# Mutating a nanobody against a DUF5818 protein

A glutamate stood on a strand of the target, a DUF5818 domain-containing protein from Sphingomonas, in a site mixing acidic, basic and hydrophobic side chains. All structures and outcomes here were predicted by computer; binding was never measured.

Target: MDNDLFPSERTVTGRLLRRHGAFILQCDGGGELELRLPRVPVDHVGKPVCIVGRMLAPGLMEAEGVRGA

Starting nanobody: QVQLVESGGGLVQAGGSLRLSCAASGLTSNLYLMAWFRRAPGKEREFVAAILVDTGRPYYADSVKGRFTISRDHAKNTVSLQMNSLRPEDTAVYYCAAKRTSSSPDGHYRLREFYWGQGTRVTVSA

The two are predicted to dock like this:
């Protein structure tokens, strides 16, 4: 059985927000994604970012990495 | 290593209900997400529901919202899926899945690493 059952890796851009202890991407294309991040992105909060990751569930992305856009 | 065992599948009439359970054992201390997927004959595996271990927040596919409820029993490392108002199109093998916290030191997370159960068959007759 193939263990890779999620969609392909995605790249999304937007503004990184912190809301009630959660990290949210306000997407450039519209809408929002809740993020599970591997590290606390202290220098990126409130700023444009590029996120690489995979969807775990509708509206929930597991981010592999965060970088400035 | 985590082992997942599903139970509760069976045959039910349309409009009926079933409750699936998934018990996790082994190295379960770092589980952070538990989920249900399903595979109907001739189709790809599709997402059904998930629950975050730390917050208890559930997530659902649009096709099951309002009919299915995912819940978790912290003491037993068990996740359940209550399936109400079942339809023939819900017929599938249902798989439990679990994901552990990333251990990568460089911050990169391996997105392909889920633990999977063997599945439990659900058949909904008209």
């Amino acid at each position: 059985m193939d263990n890779d059952l999620f969609p392909s890796e995605r790249t999304v851009t937007g503004r990184l927000l912190r809301r009630h202890g959660a990290f949210i991407l306000q997407c450039d294309g519209g809408g929002e994604l809740e993020l599970r991040l591997p590290r606390v992105p202290v220098d990126h909060v409130g700023k444009p970012v590029c996120i690489v990751g995979r969807m775990l569930a509708p509206g929930l992305m597991e981010a592999e990495g965060v970088r400035g856009a | 290593q985590v082992q997942l065992v599903e139970s509760g599948g069976g045959l039910v009439q349309a409009g009926g209900s079933l409750r699936l359970s998934c018990a996790a054992s082994g190295l379960t201390s770092n589980l952070y997400l538990m989920a249900w997927f399903r595979r109907a004959p001739g189709k790809e595996r599709e997402f059904v529901a998930a629950i975050l271990v730390d917050t208890g927040r559930p997530y659902y596919a649009d096709s099951v919202k309002g009919r299915f409820t995912i819940s978790r029993d912290h003491a037993k490392n068990t996740v359940s899926l209550q399936m109400n108002s079942l339809r023939p199109e819900d017929t599938a093998v249902y798989y439990c899945a679990a994901k552990r916290t990333s251990s990568s030191p460089d911050g990169h997370y391996r997105l392909r690493e889920f633990y999977w159960g063997q599945g439990t068959r659900v058949t909904v007759s008209a």

Numbering is sequential along each chain, not by an antibody scheme, and residues belong to the nanobody unless marked as the target's. Each round mutated the incumbent, the best design so far.

## Round 1: S103D+H108Y

Ser103 and His108, in CDR3, had no assignable partners because the starting nanobody lacked a reliable placement. The mutations were predicted to diminish binding and were dropped. Placement remained uncertain, so contacts offered no explanation.

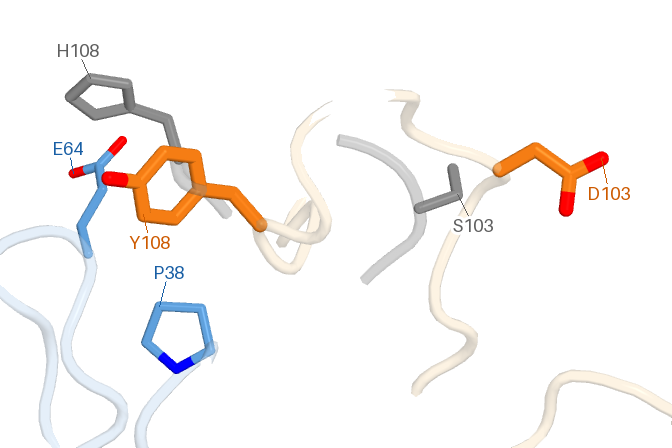
S103D+H108Y near target Pro38 and Glu64, with old side chains gray, new ones orange and target residues blue. The close-ups each come from a single predicted structure, whose polar contacts are dashed; the discussion ignores those that don't recur across predictions.

## Round 2: Y32M+F114Y

Tyr32 (CDR1) and Phe114 (CDR3) likewise lacked defined partners. The predicted effect was positive, giving a new incumbent. Met32 lay against target Leu56 and Glu62, while Tyr114 touched target Phe6 and hydrogen-bonded to target Arg54. Methionine's flexibility, the new hydroxyl, or both may have settled the complex.

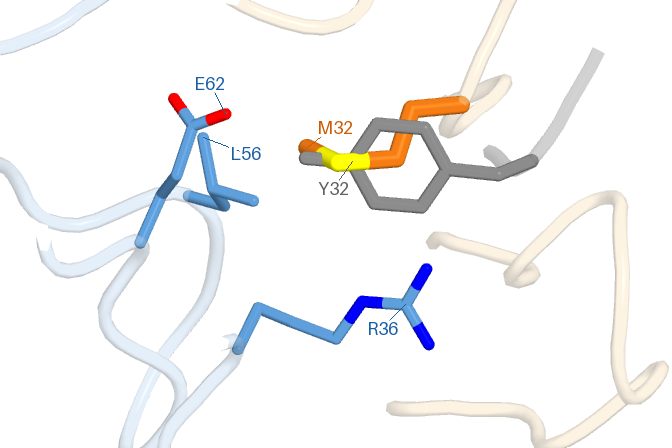
Y32M beside target Arg36, Leu56 and Glu62.

## Round 3: L111Y

Leu111 (CDR3) made no lasting target contact. The predicted effect was about neutral, and the incumbent stayed. The nanobody shifted, but tyrosine found no stable partner either, perhaps explaining the tie.

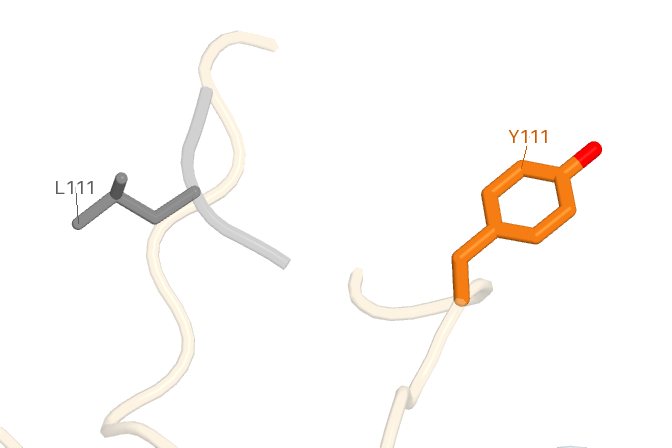
L111Y, with the old binder overlaid on the new pose and no target residue close enough to draw.

## Round 4: M32W+D54Y

Met32 touched target Leu56 and Glu62, and Asp54 (CDR2) formed a salt bridge with target Arg36. The pair was predicted to diminish binding greatly and was rejected. No reliable placement survived, possibly through crowding, the lost charge pair, or both.

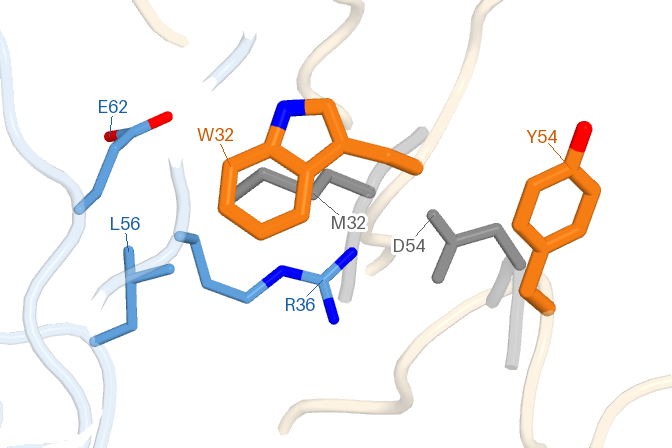
M32W+D54Y near target Arg36, Leu56 and Glu62.

## Round 5: T101P+S102G+L111Y

In CDR3, Thr101 grazed target Glu62, Ser102 hydrogen-bonded to it through backbone and side chain, and Leu111 remained unengaged. The trio was predicted to boost binding and was kept.

Pro101 still grazed that glutamate, Gly102 retained the backbone bond, and Tyr111 had no stable partner. Tyr109 newly met target Glu64. Rigid proline beside flexible glycine may have reshaped the loop, though neither was tested alone.

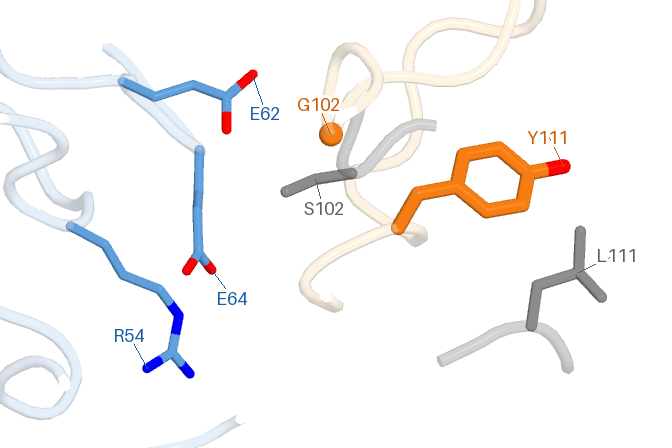
S102G+L111Y with target Arg54, Glu62 and Glu64.

## Round 6: Y114N

Tyr114 rested against target Phe6. Asparagine's predicted effect was negative, so tyrosine stayed. Asn114 touched target Asn3, Asp4 and Leu5, bonding to the backbone of the first, but Tyr109 lost its bond to target Glu62 and contact with target Glu64. Removing the ring may have unsettled CDR3.

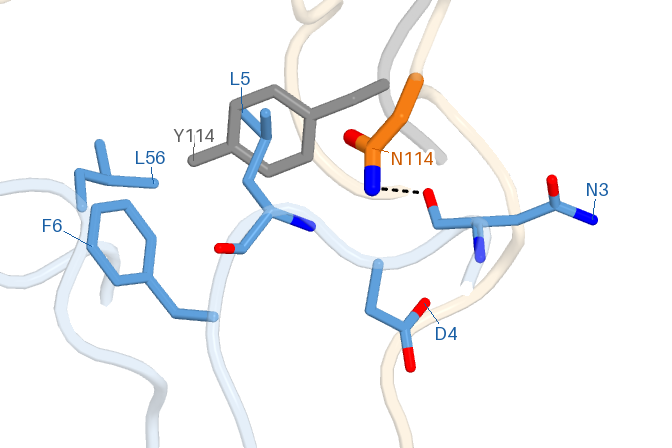
Y114N with target Asn3 through Phe6 and Leu56.

## Round 7: M32Y+P101R

Met32 contacted target Leu56 and Glu62, and Pro101 brushed the latter. The predicted effect was strongly negative, and neither mutation was kept. Tyr32 hydrogen-bonded to target Arg36 and Glu62, but Arg101 approached that same arginine, and Gly102 and Tyr109 lost their bonds to the glutamate. Repulsion or loop distortion plausibly outweighed the new bonds.

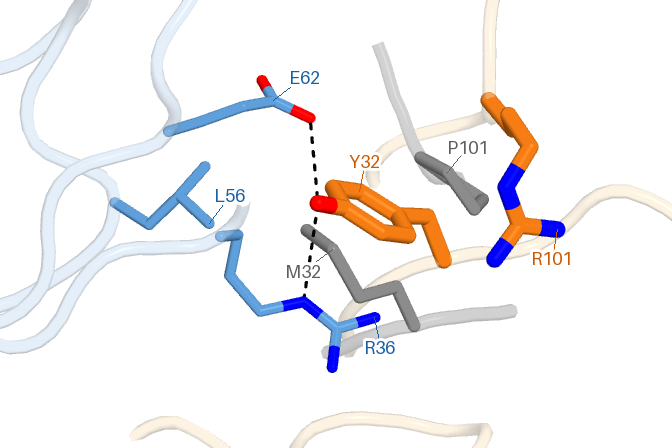
M32Y+P101R beside target Arg36, Leu56 and Glu62.

## Round 8: R112K

Arg112 (CDR3) formed a salt bridge with target Glu64 while lying near like-charged target Arg54. Lysine was predicted to diminish binding and was discarded. It held no lasting contact, and Arg45 left target Leu5. Arginine's reach and branched tip probably mattered beyond charge alone.

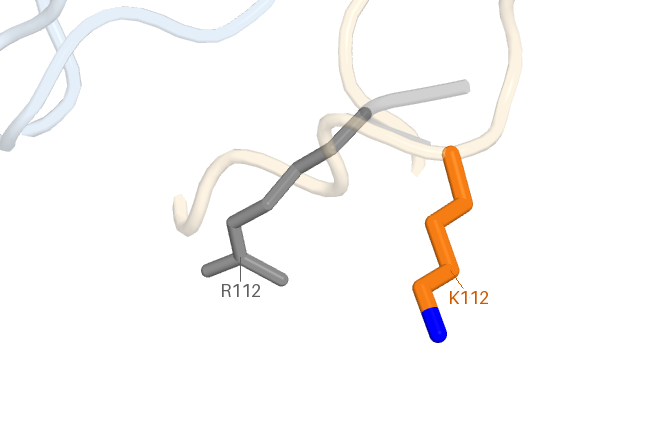
R112K, with the old binder overlaid on the new pose and no target residue within drawing range.

## Round 9: Y59W+G102V+G107Y

Tyr59 (CDR2) hydrogen-bonded to target Glu34 and touched target Ala57 and Leu60. Gly102 bonded to target Glu62, and Gly107 (CDR3) skimmed target Arg39. Predicted binding hardly changed, and the incumbent stood.

In a shifted complex, Trp59 kept those neighbors without the hydrogen bond, Val102 retained its backbone bond, and Tyr107 was unengaged. Gains such as Arg110's salt bridge to target Glu64 may have offset losses at Tyr109.

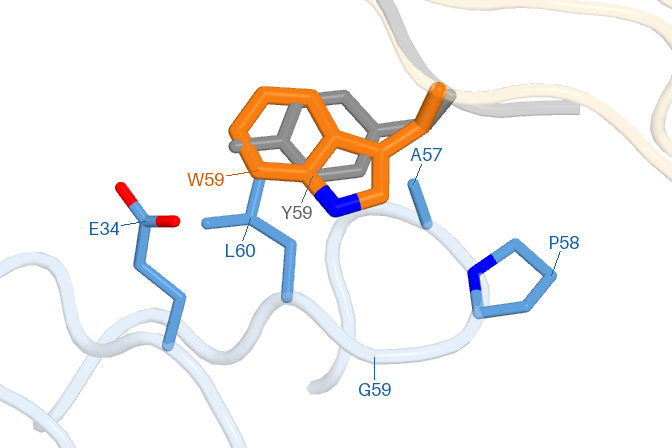
Y59W with target Glu34 and Ala57 through Leu60.

## Round 10: K99M

Lys99 (CDR3) lay along target Leu56 and formed a salt bridge with target Glu62. The mutation was predicted to diminish binding sharply, so lysine stayed. Met99 only grazed the leucine, the nanobody moved, and Gly102 and Tyr109 lost their bonds to the glutamate, which now paired with Arg112. Since methionine is similarly sized but neutral, lysine's charge probably anchored the arrangement.

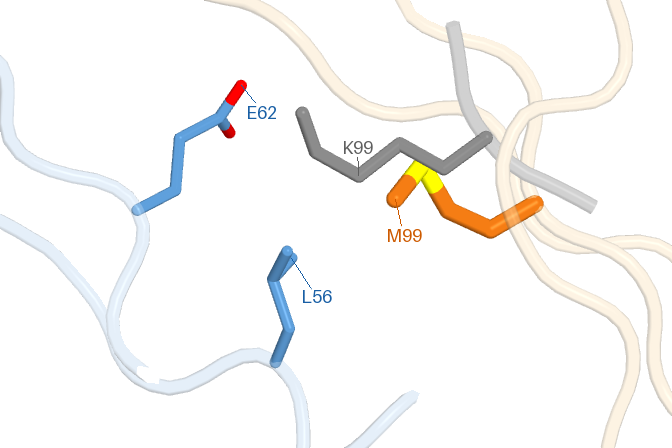
K99M beside target Leu56 and Glu62.

## Round 11: S104Y

Ser104 (CDR3) had no persistent target partner. Tyrosine was predicted to boost binding and joined the incumbent. It leaned on target Pro38 and hydrogen-bonded to the backbone of target Glu64. Tyr109 also reached that proline, and Tyr111 bonded to target Glu9. The longer side chain apparently spanned a gap and helped seat the loop.

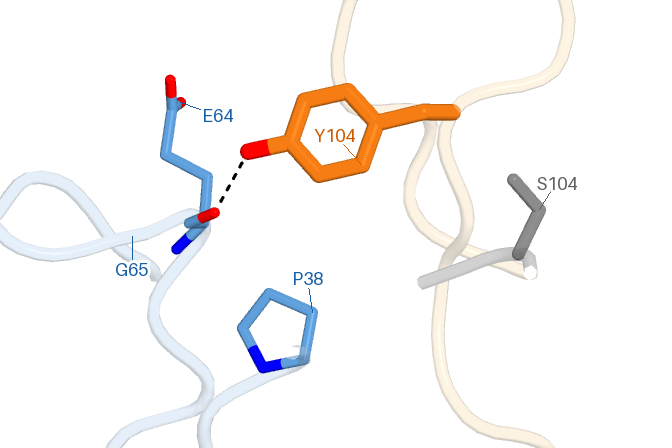
S104Y near target Pro38, Glu64 and Gly65, with the old binder overlaid on the new pose.

## Round 12: V53L+K99V+Y111P

Val53 (CDR2) was unengaged, Lys99 held target Leu56 and Glu62, and Tyr111 contacted target Glu9, Gly53, Arg54 and Glu62. The predicted effect was negative, leaving the incumbent in place. Leu53 and Pro111 lacked stable partners, while Val99 touched target Leu5 and Leu56. Losing the salt bridge or the tyrosine's broad contact could each explain the decline.

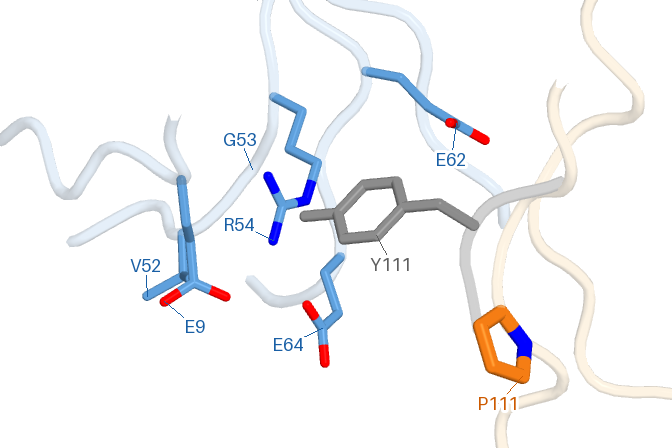
Y111P with target Glu9, Gly53, Arg54 and Glu62.

## Round 13: Y104R+Y111L

Tyr104 engaged target Pro38 and Glu64, and Tyr111's contacts included its bond to target Glu9. Replacing both was predicted to diminish binding, so both stayed. Arg104 approached target Arg39, and Leu111 touched target Arg54, Glu62 and Glu64. Charge repulsion and lost hydrogen bonds were likely costs.

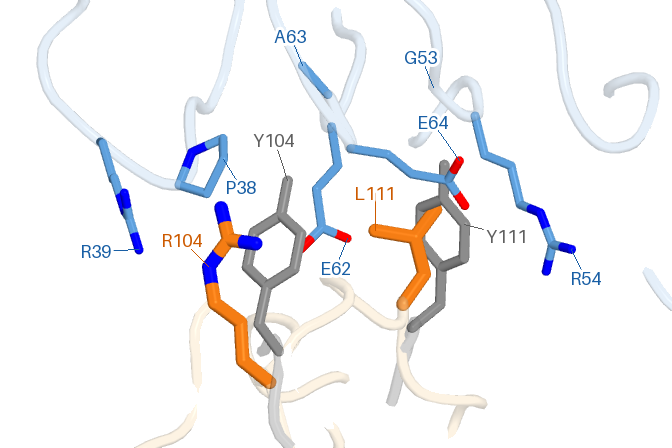
Y104R+Y111L near target Pro38, Arg39, Arg54, Glu62 and Glu64.

## Round 14: D54A+Y59F+Y114W

Asp54 paired with target Arg36, Tyr59 bonded to target Glu34, and Tyr114 by now only brushed target Leu56. This set had a negative predicted effect and was dropped. Ala54 disengaged, Phe59 kept only nonpolar contacts, and Trp114 rested on the leucine. That packing probably could not repay the missing polar interactions.

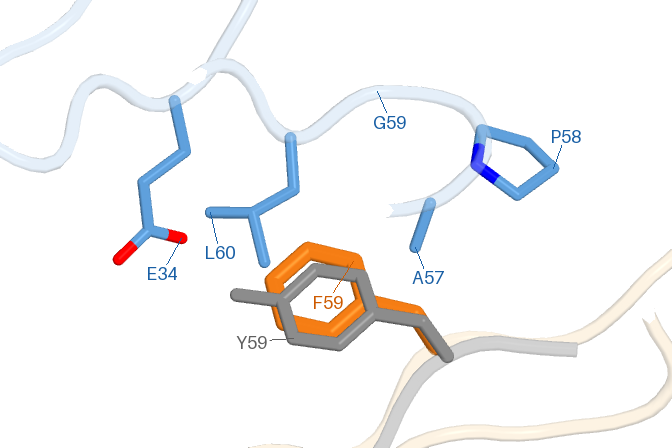
Y59F with target Glu34 and Ala57 through Leu60.

## Round 15: Y114D

Tyr114 lightly contacted target Leu56. Aspartate was predicted to diminish binding greatly and was rejected. It bonded to the backbone of target Asp4 and Leu5, bringing the acids close, while Tyr111 lost target Glu9. As with asparagine, engaging the target's N-terminus may have disturbed CDR3, here with added repulsion.

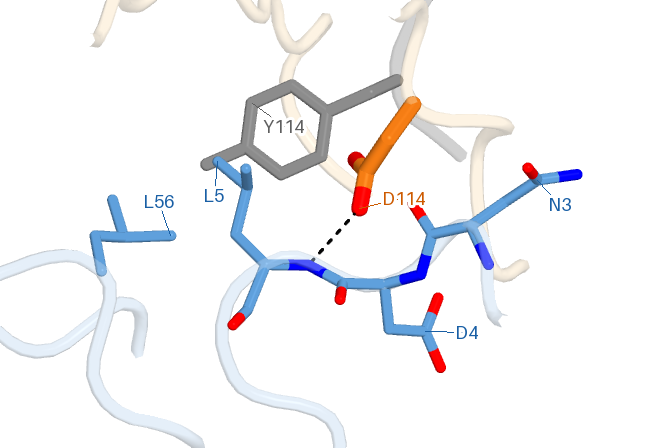
Y114D with target Asn3, Asp4, Leu5 and Leu56.

## Round 16: R57Y+G102A

Arg57 (CDR2) formed a salt bridge with target Glu34, and Gly102's backbone bonded to target Glu62. The predicted effect was strongly negative; the incumbent remained. Tyr57 disengaged and the nanobody shifted, although Ala102 kept its bond. Since valine had been tolerated at 102 in another combination, the lost bridge seemed the likelier, though unproven, cause.

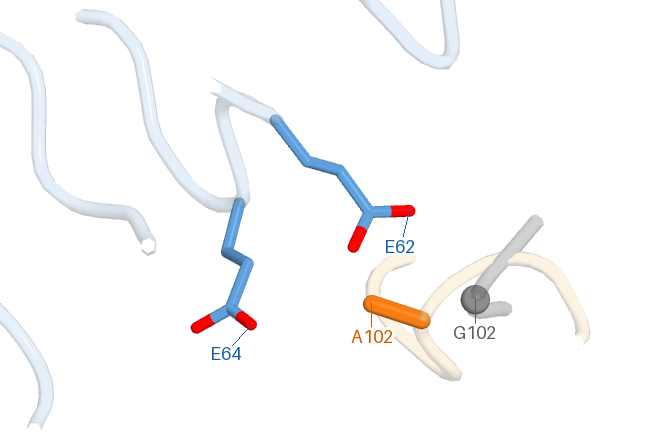
G102A beside target Glu62 and Glu64.

## Round 17: L33I+K99Y+Y104L

Leu33 (CDR1) touched target Leu56, Lys99 held target Leu56 and Glu62, and Tyr104 engaged target Pro38 and Glu64. Together the mutations were predicted to diminish binding severely and were discarded. In a shifted complex, Ile33 and Tyr99 met the leucine, Tyr99 bonding to its backbone, while Leu104 merely skimmed the proline. Losing lysine's salt bridge plausibly contributed again.

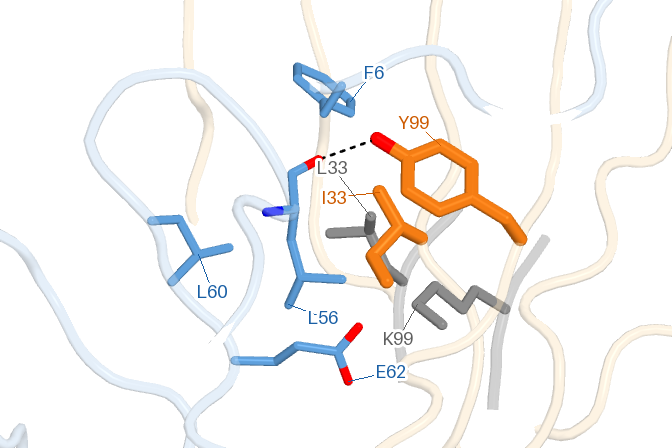
L33I+K99Y near target Phe6, Leu56, Leu60 and Glu62.

## The final design: Y32M+T101P+S102G+S104Y+L111Y+F114Y

The best design came from round 11 and carried the mutations of rounds 2 and 5. Its predicted binding was far better than the starting nanobody's, with moderate confidence in the modelled interface.

Final sequence: QVQLVESGGGLVQAGGSLRLSCAASGLTSNLMLMAWFRRAPGKEREFVAAILVDTGRPYYADSVKGRFTISRDHAKNTVSLQMNSLRPEDTAVYYCAAKRPGSYPDGHYRYREYYWGQGTRVTVSA

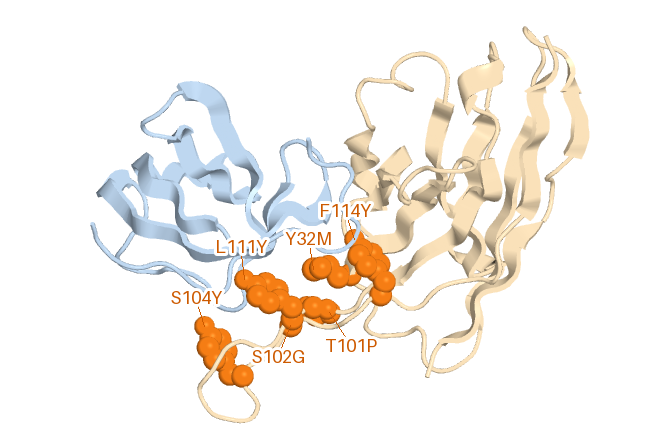
The final complex, with the target pale blue, the binder pale orange and side chains differing from the start as orange spheres.

## What this target wants

The predictions favored surrounding target Glu62 with a positive Lys99, the backbone of Gly102, and Tyr109. Tyrosines at 104 and 111 added ring contacts and hydrogen bonds around target Pro38, Glu64 and Glu9. In CDR2, the favored pattern paired acidic Asp54 with target Arg36, and basic Arg57 and hydroxyl-bearing Tyr59 with target Glu34. Nonpolar Met32, Leu33 and Leu52 covered target Leu56 and Leu60. Arginine was preferred to lysine at 112, and tyrosine to small polar residues at 114.

The predictions argued against removing salt bridges or placing like charges near target Asp4, Arg36 or Arg39. Aromatics at 32 also looked unfavorable, although this lesson, like several others, rested on combined mutations.